# Substitutions in a nanobody designed against an MliC family protein

The target was an MliC family protein from *Ahrensia kielensis*, possibly a single domain of it. The site combined strands and loops, with acidic and basic side chains lying among hydrophobic ones.

Target sequence: MINQLPKIAYTAAMLGVLAGCESIDQEPSNARQFAQTTSVKIYKYTCNEGIPLTLRFEETGGNSFVTWTHDGFSGARLPQVRSGSGSRYAANGYEIHSKGNSVYLNLRGIVDNCRR

Starting nanobody: EVQLVESGGGLVQPGGSLRLSCAASGVTSSNSAMGWFRQAPGKGREFVATHRTLLGRGRTNYADSVKGRFTISRDNAGNSVYLQMNSLRAEDTAVYYCLFVRIPLGGGAELPAYWGQGTQVTVSS

Predicted structure:
Amino acid sequence: MINQLPKIAYTAAMLGVLAGCESIDQEPSNARQFAQTTSVKIYKYTCNEGIPLTLRFEETGGNSFVTWTHDGFSGARLPQVRSGSGSRYAANGYEIHSKGNSVYLNLRGIVDNCRR
Amino acid sequence: EVQLVESGGGLVQPGGSLRLSCAASGVTSSNSAMGWFRQAPGKGREFVATHRTLLGRGRTNYADSVKGRFTISRDNAGNSVYLQMNSLRAEDTAVYYCLFVRIPLGGGAELPAYWGQGTQVTVSS
């Protein structure tokens, strides 16, 4: 388990390695990276009656999530679940299914279809 | 305690009309949605229509299969919702369920959602 904040604390030397040139070292430092990588993508859609939808897709440590804002209202982030096509996120009666430029959502019974 | 009471279902010939009603009690109707889903035998529950009121704005949404034939409306107090169903077809036969969803202002929380017990609509010659 050693999760750690990159014990970056530990060895100040890690930062000193950036002294300007990385092209010389084909082998990166042997220090193992202990921090998870997070990437975020944000997309905006237009739904029925012009209602705006913003989806914030997050990838963290091999797990995928979405946070949503629909007509100014937001809820808890949803984990990705299996799907045959596109990306589907669901929990607790919420479902968001993104496929191409289209999104279906069901927010505990509030249903919409959105496009970008 | 939230309670939803549907009424207005029945037997009607193809091309006919019905009006469903749903009365909600134990609710605060500001920042909420009401609407209808339906379930035919052997199928999953499918969306029909919603009316949402958020910050004084009313918005409606319909399933493509009912657009132009069904009209959702909500009374001024927001505690009752109605579904006017015109030009009914055999494929509209289903149990119709009323939905009420509260939309909390704070965000991040689950949306409390409540369902009625359903009213049968049968479209048959």
């Amino acid at each position: 388990m050693i999760n750690q904040l990159p014990k970056i604390a530990y060895t100040a030397a890690m930062l000193g390695v950036l002294a300007g040139c990385e092209s010389i070292d084909q082998e990166p430092s042997n220090a193992r990276q202990f921090a998870q990588t997070t990437s975020v993508k944000i997309y905006k859609y237009t739904c029925n009656e012009g209602i705006p939808l913003t989806l914030r897709f997050e990838e963290t440590g091999g797990n995928s999530f979405v946070t949503w804002t629909h007509d100014g209202f937001s809820g808890a982030r949803l984990p990705q679940v299996r799907s045959g096509s596109g990306s589907r996120y669901a929990a607790n009666g919420y479902e968001i299914h993104s496929k191409g430029n289209s999104v279906y959502l069901n927010l505990r019974g509030i249903v919409d279809n959105c496009r970008r | 305690e939230v309670q939803l009471v549907e009424s207005g279902g029945g037997l009607v010939q193809p091309g006919g009309s019905l009006r469903l009603s749903c009365a909600a009690s134990g609710v605060t109707s500001s920042n909420s949605a009401m609407g209808w889903f339906r379930q035919a035998p052997g199928k999953g529950r499918e969306f029909v229509a919603t009316h949402r009121t958020l910050l004084g704005r009313g918005r409606t949404n319909y399933a493509d299969s009912v657009k132009g034939r069904f009209t959702i409306s909500r009374d001024n107090a927001g505690n009752s919702v109605y579904l006017q169903m015109n030009s009914l077809r055999a494929e509209d036969t289903a149990v119709y369920y009323c939905l009420f969803v509260r939309i909390p202002l704070g965000g991040g929380a689950e949306l409390p959602a409540y369902w009625g017990q359903g009213t049968q609509v049968t479209v048959s010659s």

Numbering runs sequentially along each chain, not by an antibody scheme. Every structure and outcome here was predicted by computation, and none came from an assay. Each round made substitutions in the binder, starting from the best design so far, the current lead.

## Round 1: tyrosine in place of Arg52

The Tyr52 variant gained predicted affinity and became the current lead. In CDR2, Arg52 had formed a salt bridge with target Asp71 and a hydrogen bond to target His70. Tyrosine hydrogen-bonded to Asp71 and lay against it, His70 and target Ile110. Binder Arg57 gained a hydrogen bond to the Asp71 backbone, while binder Val101 loosened from Ile110. A ring with a hydroxyl probably suited this partly polar, partly hydrophobic spot better than a flexible, charged chain.

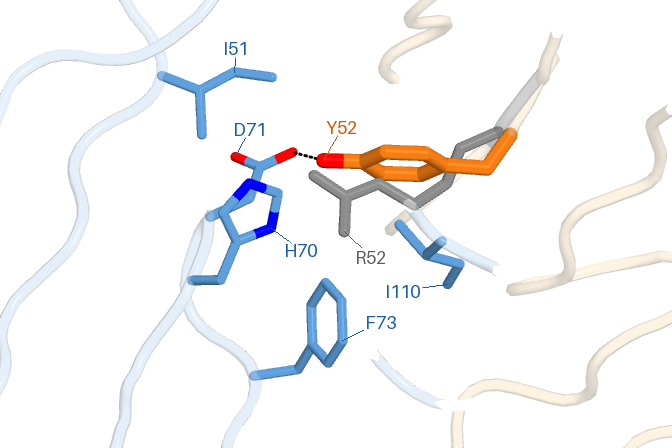
Tyrosine in place of Arg52 near target His70, Asp71 and Ile110, with the old binder laid onto the new pose (old side chain gray, new orange, target blue). Here and below, any dashes link polar atoms that lie close in one sampled model; only those that persist from model to model count as bonds in the text.

## Round 2: glycine in place of Ala113

Introducing Gly113 brought a steep decline in predicted binding, and the lead stayed. Ala113, in CDR3, had rested against target Arg108, but the variant could not be placed reliably on the target. Losing the methyl group may have both removed that contact and loosened the loop.

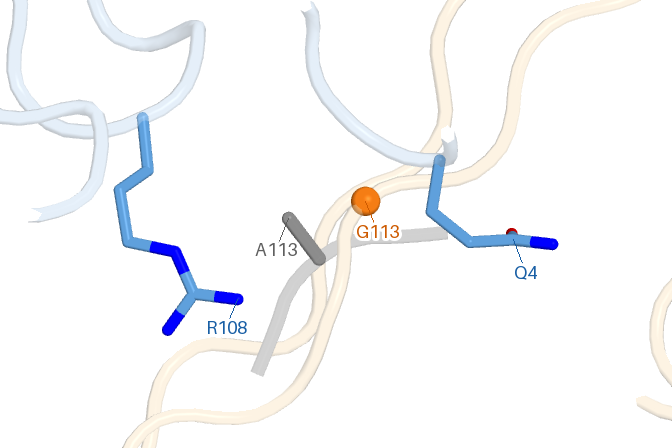
Glycine in place of Ala113, with target Gln4 and Arg108.

## Round 3: leucine in place of Ala33, threonine in place of Val101, aspartate in place of Gly108

With these substitutions, modelled association seemed to deteriorate sharply, and none was kept. Ala33, in CDR1, had sat against target Ile110. In CDR3, Val101 had grazed target Arg108 and Ile110, and Gly108 the target loop from Ser74 to Ala76. No dependable complex emerged, and this round alone could not apportion the blame.

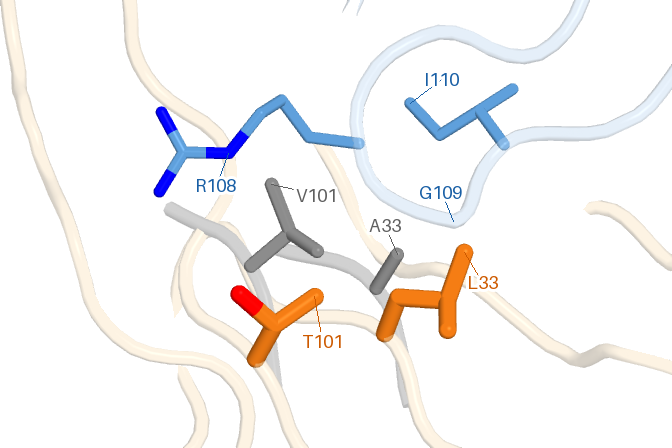
Leucine in place of Ala33 and threonine in place of Val101, with target Arg108, Gly109 and Ile110.

## Round 4: leucine in place of Ala33, arginine in place of Thr53, glutamate in place of Gly58

Predicted binding strength for this variant was far lower than for the current lead, which was retained. Of the CDR2 residues, Thr53 had made no lasting contact and Gly58 had only brushed target Glu49. The variant's position was uncertain. It shared Leu33 with the previous round, making that residue a suspect, though the new charges could also have mattered.

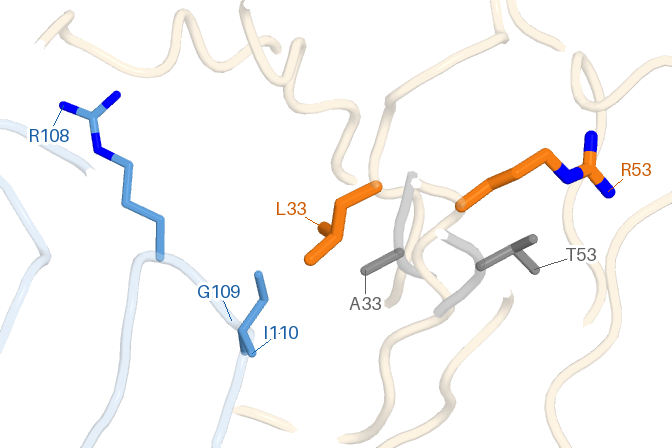
Leucine in place of Ala33 and arginine in place of Thr53, with target Arg108, Gly109 and Ile110.

## Round 5: leucine in place of Ala33, glutamine in place of Pro104, tyrosine in place of Pro112

This variant was predicted to lose affinity and was set aside. Leu33 still met target Ile110, and neither CDR3 position held a steady contact before or after. Elsewhere, binder Leu105 and Ala109 reached target Phe73, and Ala109 made a backbone hydrogen bond with target Ser74. However, binder Tyr52 left target His70, binder Leu111 left Phe73, and binder Glu110 lost its salt bridge with target Arg108. Removing the prolines may have reshaped the loop.

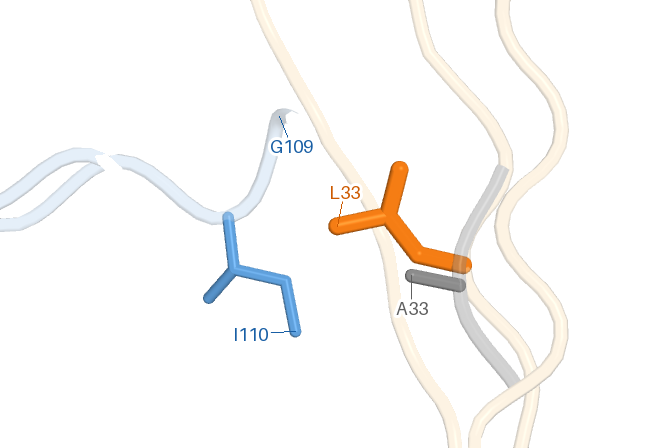
Leucine in place of Ala33, with target Gly109 and Ile110.

## Round 6: leucine in place of Ala33

On its own, Leu33 gave a large loss of predicted affinity, so the lead kept alanine. No trustworthy binding geometry was found, suggesting that the space beside target Ile110 favored a small side chain. Leucine could therefore have accounted for rounds 3 and 4. The milder loss in round 5 hinted that an altered CDR3 partly accommodated it.

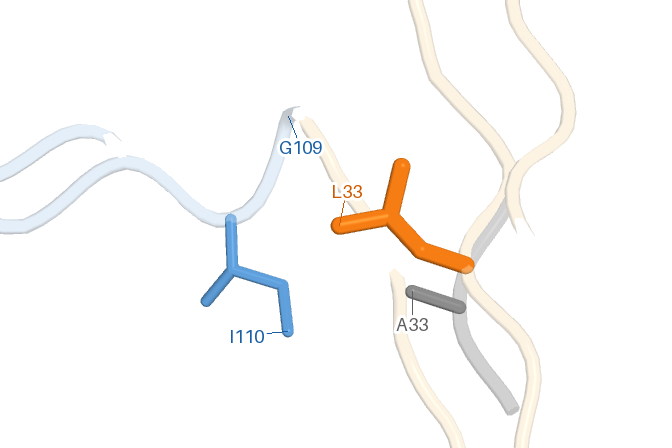
Leucine in place of Ala33, beside target Gly109 and Ile110.

## Round 7: tyrosine in place of Ile103

Introducing Tyr103 produced a severe decline in computed binding, and it was dropped. Ile103, in CDR3, had nestled against target Phe73 and Ile110, whereas the variant had no well-defined placement. A longer, rigid ring with a polar tip probably fitted this hydrophobic patch poorly.

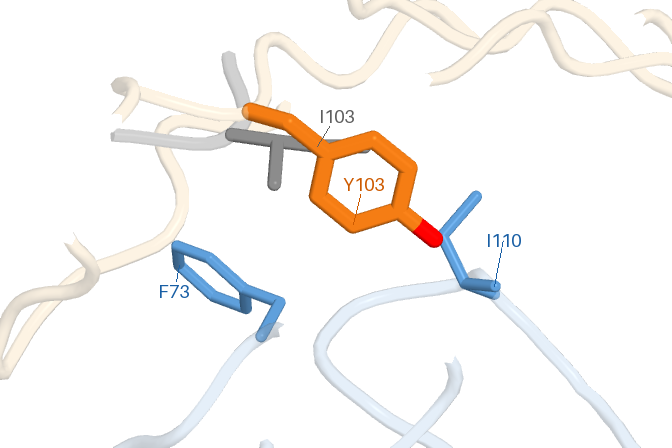
Tyrosine in place of Ile103, with target Phe73 and Ile110.

## Round 8: threonine in place of Val101

With Thr101, predicted association seemed to deteriorate greatly, and valine stayed. Val101 had made only glancing contact with target Arg108 and Ile110, yet the variant could not be docked with confidence. Those light contacts did not explain so large an effect. Threonine nearly matches valine in shape, so its hydroxyl may have been unwelcome in nonpolar surroundings.

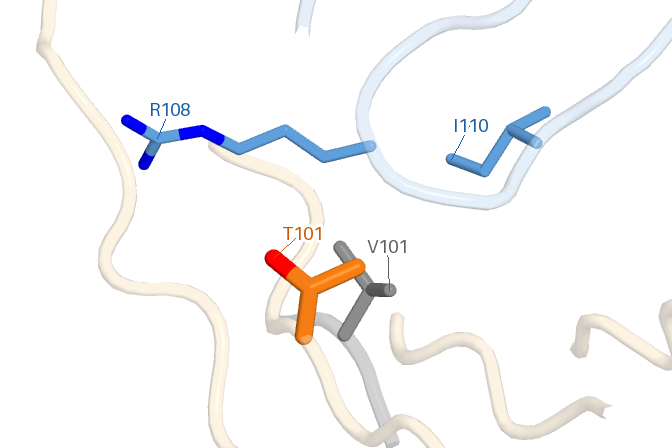
Threonine in place of Val101, with target Arg108 and Ile110.

## Round 9: serine in place of Tyr52

Modelled binding strength for the Ser52 variant fell far below that of the current lead, which kept tyrosine. Serine held none of the ring's contacts with target His70, Asp71 and Ile110. Binder Arg57 also lost its hydrogen bond to the Asp71 backbone, although binder Val101 returned to Ile110. A hydroxyl apparently needed the ring's reach and surface to be useful here.

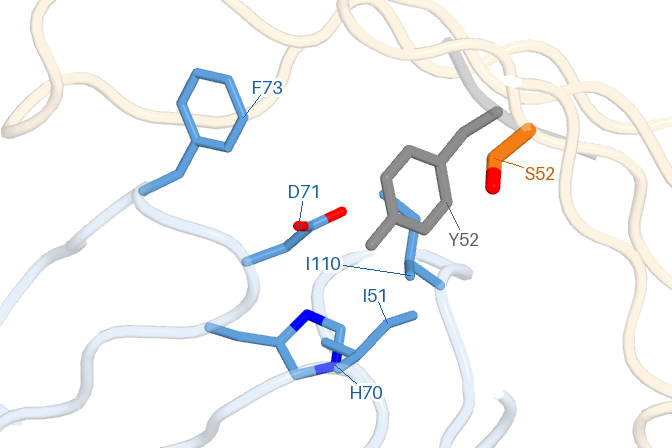
Serine in place of Tyr52, with target His70, Asp71 and Ile110.

## Round 10: tyrosine in place of Arg59, glutamine in place of Ala109, alanine in place of Glu110

This variant was expected to lose a great deal of affinity and was not carried forward. Arg59, in CDR2, had touched target Ile51 and formed a salt bridge with target Asp71. In CDR3, Glu110 had paired with target Arg108, while Ala109 had skimmed target Tyr94 and the Ser74 loop. The new complex was too uncertain to read. Removing the charge pairs was a plausible cause, but no substitution was tested alone.

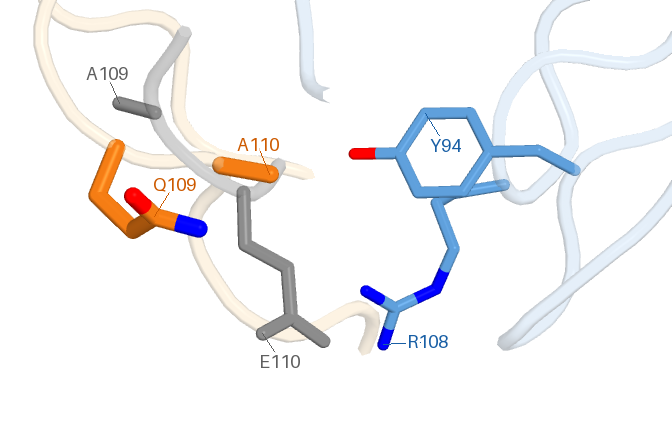
Alanine in place of Glu110 and glutamine in place of Ala109, laid onto the earlier design's pose, with target Tyr94 and Arg108.

## Round 11: serine in place of Thr50

The Ser50 variant lost predicted affinity, leaving the lead unchanged. Thr50, in CDR2, had lightly touched target Gly109 and Val111. Serine made no persistent contact, though binder Val101 settled against target Ile110. Threonine's methyl group may have filled a small gap or steadied its neighbors.

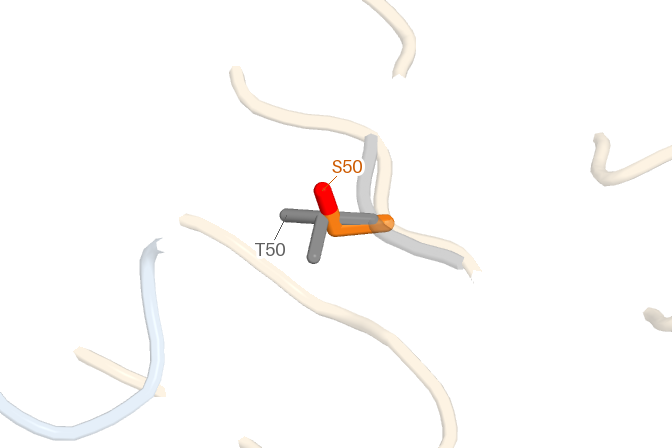
Serine in place of Thr50, with the old binder laid onto the new pose and no target residue close enough to draw.

## Round 12: glutamate in place of Gly58

Introducing Glu58 brought no real shift in predicted binding, and the lead kept glycine. Both residues only brushed target Glu49. The added negative charge probably pointed toward solvent, and it was unlikely to have driven the loss in round 4.

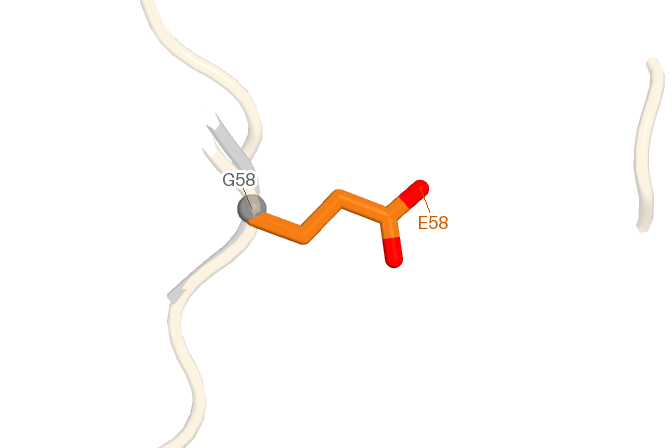
Glutamate in place of Gly58, with no target residue close enough to draw.

## Round 13: histidine in place of Arg59, histidine in place of Gly108, methionine in place of Leu111

With these substitutions, modelled association seemed to improve, and the variant became the current lead. His59 exchanged arginine's salt bridge for hydrogen bonds to target Glu49 and Asp71, while staying against target Ile51, which binder Tyr52 now reached too. His108 lay against target Gly75 and hydrogen-bonded to its backbone, where glycine had hardly made contact.

In CDR3, Met111 kept leucine's contact with target Phe73 and Tyr94 and its backbone hydrogen bonds to target Tyr94 and Arg108. Its flexible side chain leaned on target Leu107 instead of Arg108. Each change made chemical sense, but the credit belonged to the set.

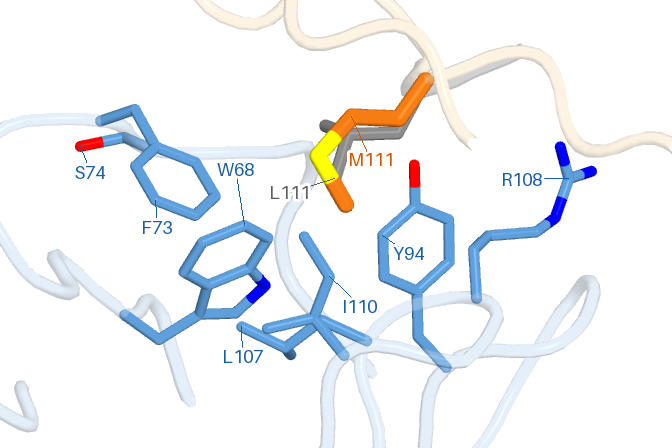
Methionine in place of Leu111, among target Phe73, Tyr94, Leu107 and Arg108.

## Round 14: aspartate in place of Ala33, glycine in place of Arg57, methionine in place of Pro112

Computed binding strength for this variant was much lower than for the current lead, so it was discarded. Arg57, in CDR2, had held target Asp71 by a salt bridge and a hydrogen bond to its backbone, and Pro112 had grazed target Arg108. No credible arrangement emerged. Losing that arginine, placing a charge beside target Ile110 or freeing the loop could each have contributed.

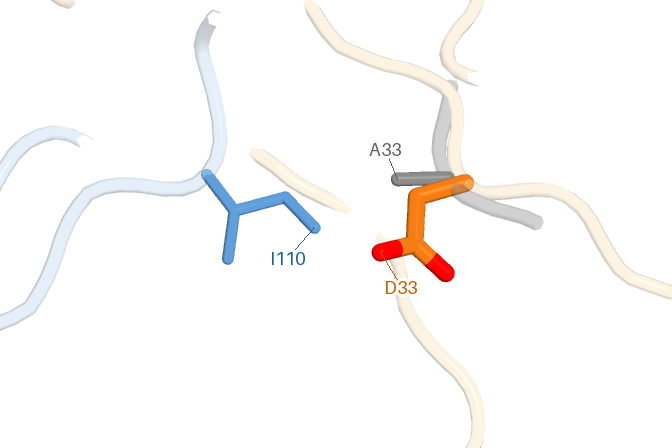
Aspartate in place of Ala33, laid onto the earlier design's pose, with target Ile110.

## Round 15: arginine in place of His59, glutamate in place of His108, leucine in place of Met111

This variant was predicted to lose much of its affinity, and the lead stood. Arg59 restored the salt bridge with target Asp71 but lacked histidine's hydrogen bonds, and binder Tyr52 slipped off target Ile51. Glu108 scarcely reached target Gly75. Leu111 kept the hydrophobic contacts but lost the backbone hydrogen bond to target Arg108. The result supported the round 13 combination without separating its parts.

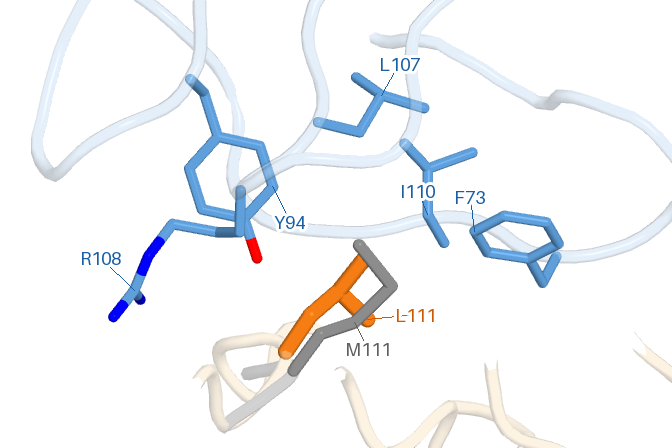
Leucine in place of Met111, among target Phe73, Tyr94, Leu107 and Arg108.

## Round 16: arginine in place of Tyr52, arginine in place of His59, proline in place of His108

These substitutions caused a large loss of predicted affinity and were not kept. Both arginines formed salt bridges with target Asp71, but tyrosine's broad contact and His59's hydrogen bonds disappeared. Pro108 only skimmed target Ser74 and Gly75, with no hydrogen bond. As in round 1, more charge around Asp71 seemed a poor trade for close fit, although proline may have shared the blame.

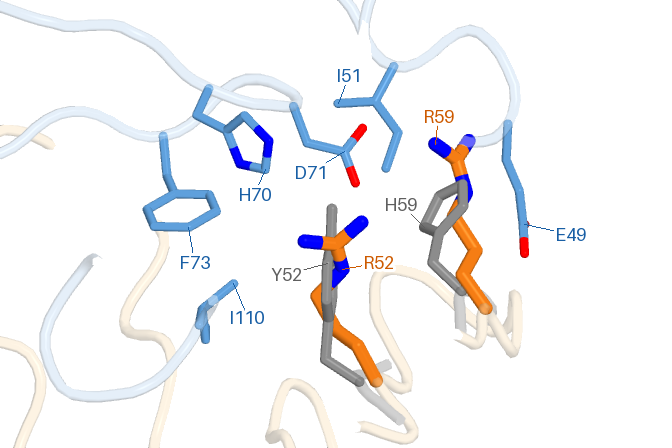
Arginine in place of both Tyr52 and His59, with target Glu49, Ile51, His70, Asp71 and Ile110.

## Round 17: serine in place of Ala33, glycine in place of Pro112, proline in place of Ala113

Introducing these substitutions led to a steep decline in modelled binding, and the lead was retained. Ala33 had contacted target Ile110, while Pro112 and Ala113 had bordered target Arg108. The variant's placement was unresolved. Serine added polarity beside a hydrophobic residue, and moving the proline probably altered the CDR3 backbone, but these effects could not be separated.

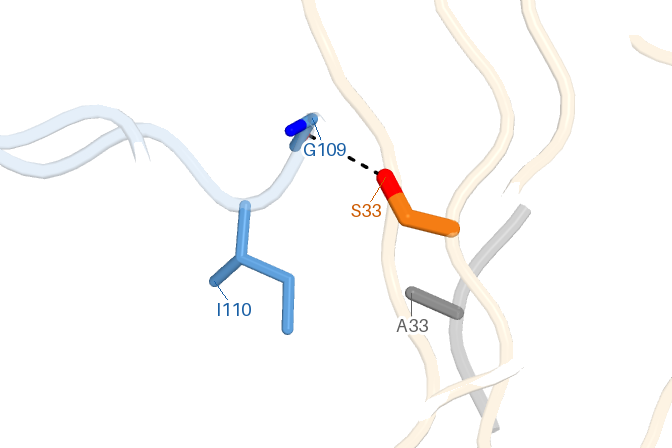
Serine in place of Ala33, with target Gly109 and Ile110.

## The final design

The best design overall came from round 13 and carried Tyr52, His59, His108 and Met111. It was predicted to bind far better than the starting nanobody, with a confidently modelled interface.

Final nanobody: EVQLVESGGGLVQPGGSLRLSCAASGVTSSNSAMGWFRQAPGKGREFVATHYTLLGRGHTNYADSVKGRFTISRDNAGNSVYLQMNSLRAEDTAVYYCLFVRIPLGGHAEMPAYWGQGTQVTVSS

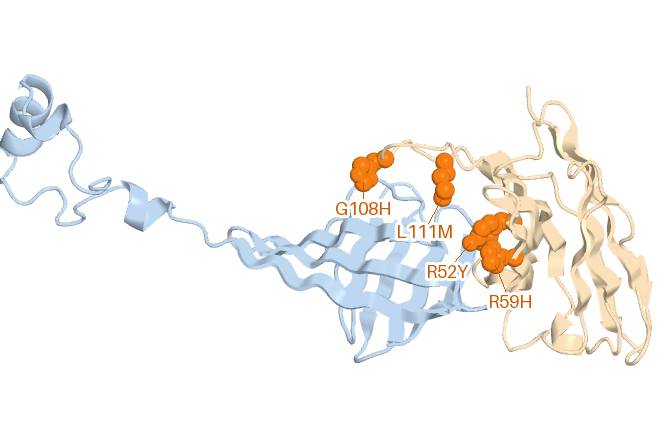
The final complex, with the target pale blue, the binder pale orange and side chains that differ from the start as orange spheres.

## What this target wants from a binder

Around target Glu49, Ile51, His70 and Asp71, the predictions favored side chains that combine close fit with hydrogen bonding. Tyrosine at binder position 52 was the best-supported choice, and it worked alongside His59 and the salt bridge from Arg57.

Around target Phe73, Tyr94, Leu107 and Ile110, they favored nonpolar binder residues of the right size: Ala33, Val101, Ile103 and Met111. Binder Ala113 and Glu110 flanked target Arg108, and binder His108 hydrogen-bonded to the target Gly75 backbone. His59, His108 and Met111 were supported only as a group. The framework's Phe37, Phe47, Thr60 and Asn61 also met the target but were never varied.

The predictions argued against extra bulk at binder positions 33 and 103, a hydroxyl at 101, and smaller residues at 50, 52 and 113. Every variant that replaced Pro112 also lost predicted affinity, though always alongside other changes. Position 58, at the edge of the interface, accepted glutamate without predicted gain or cost.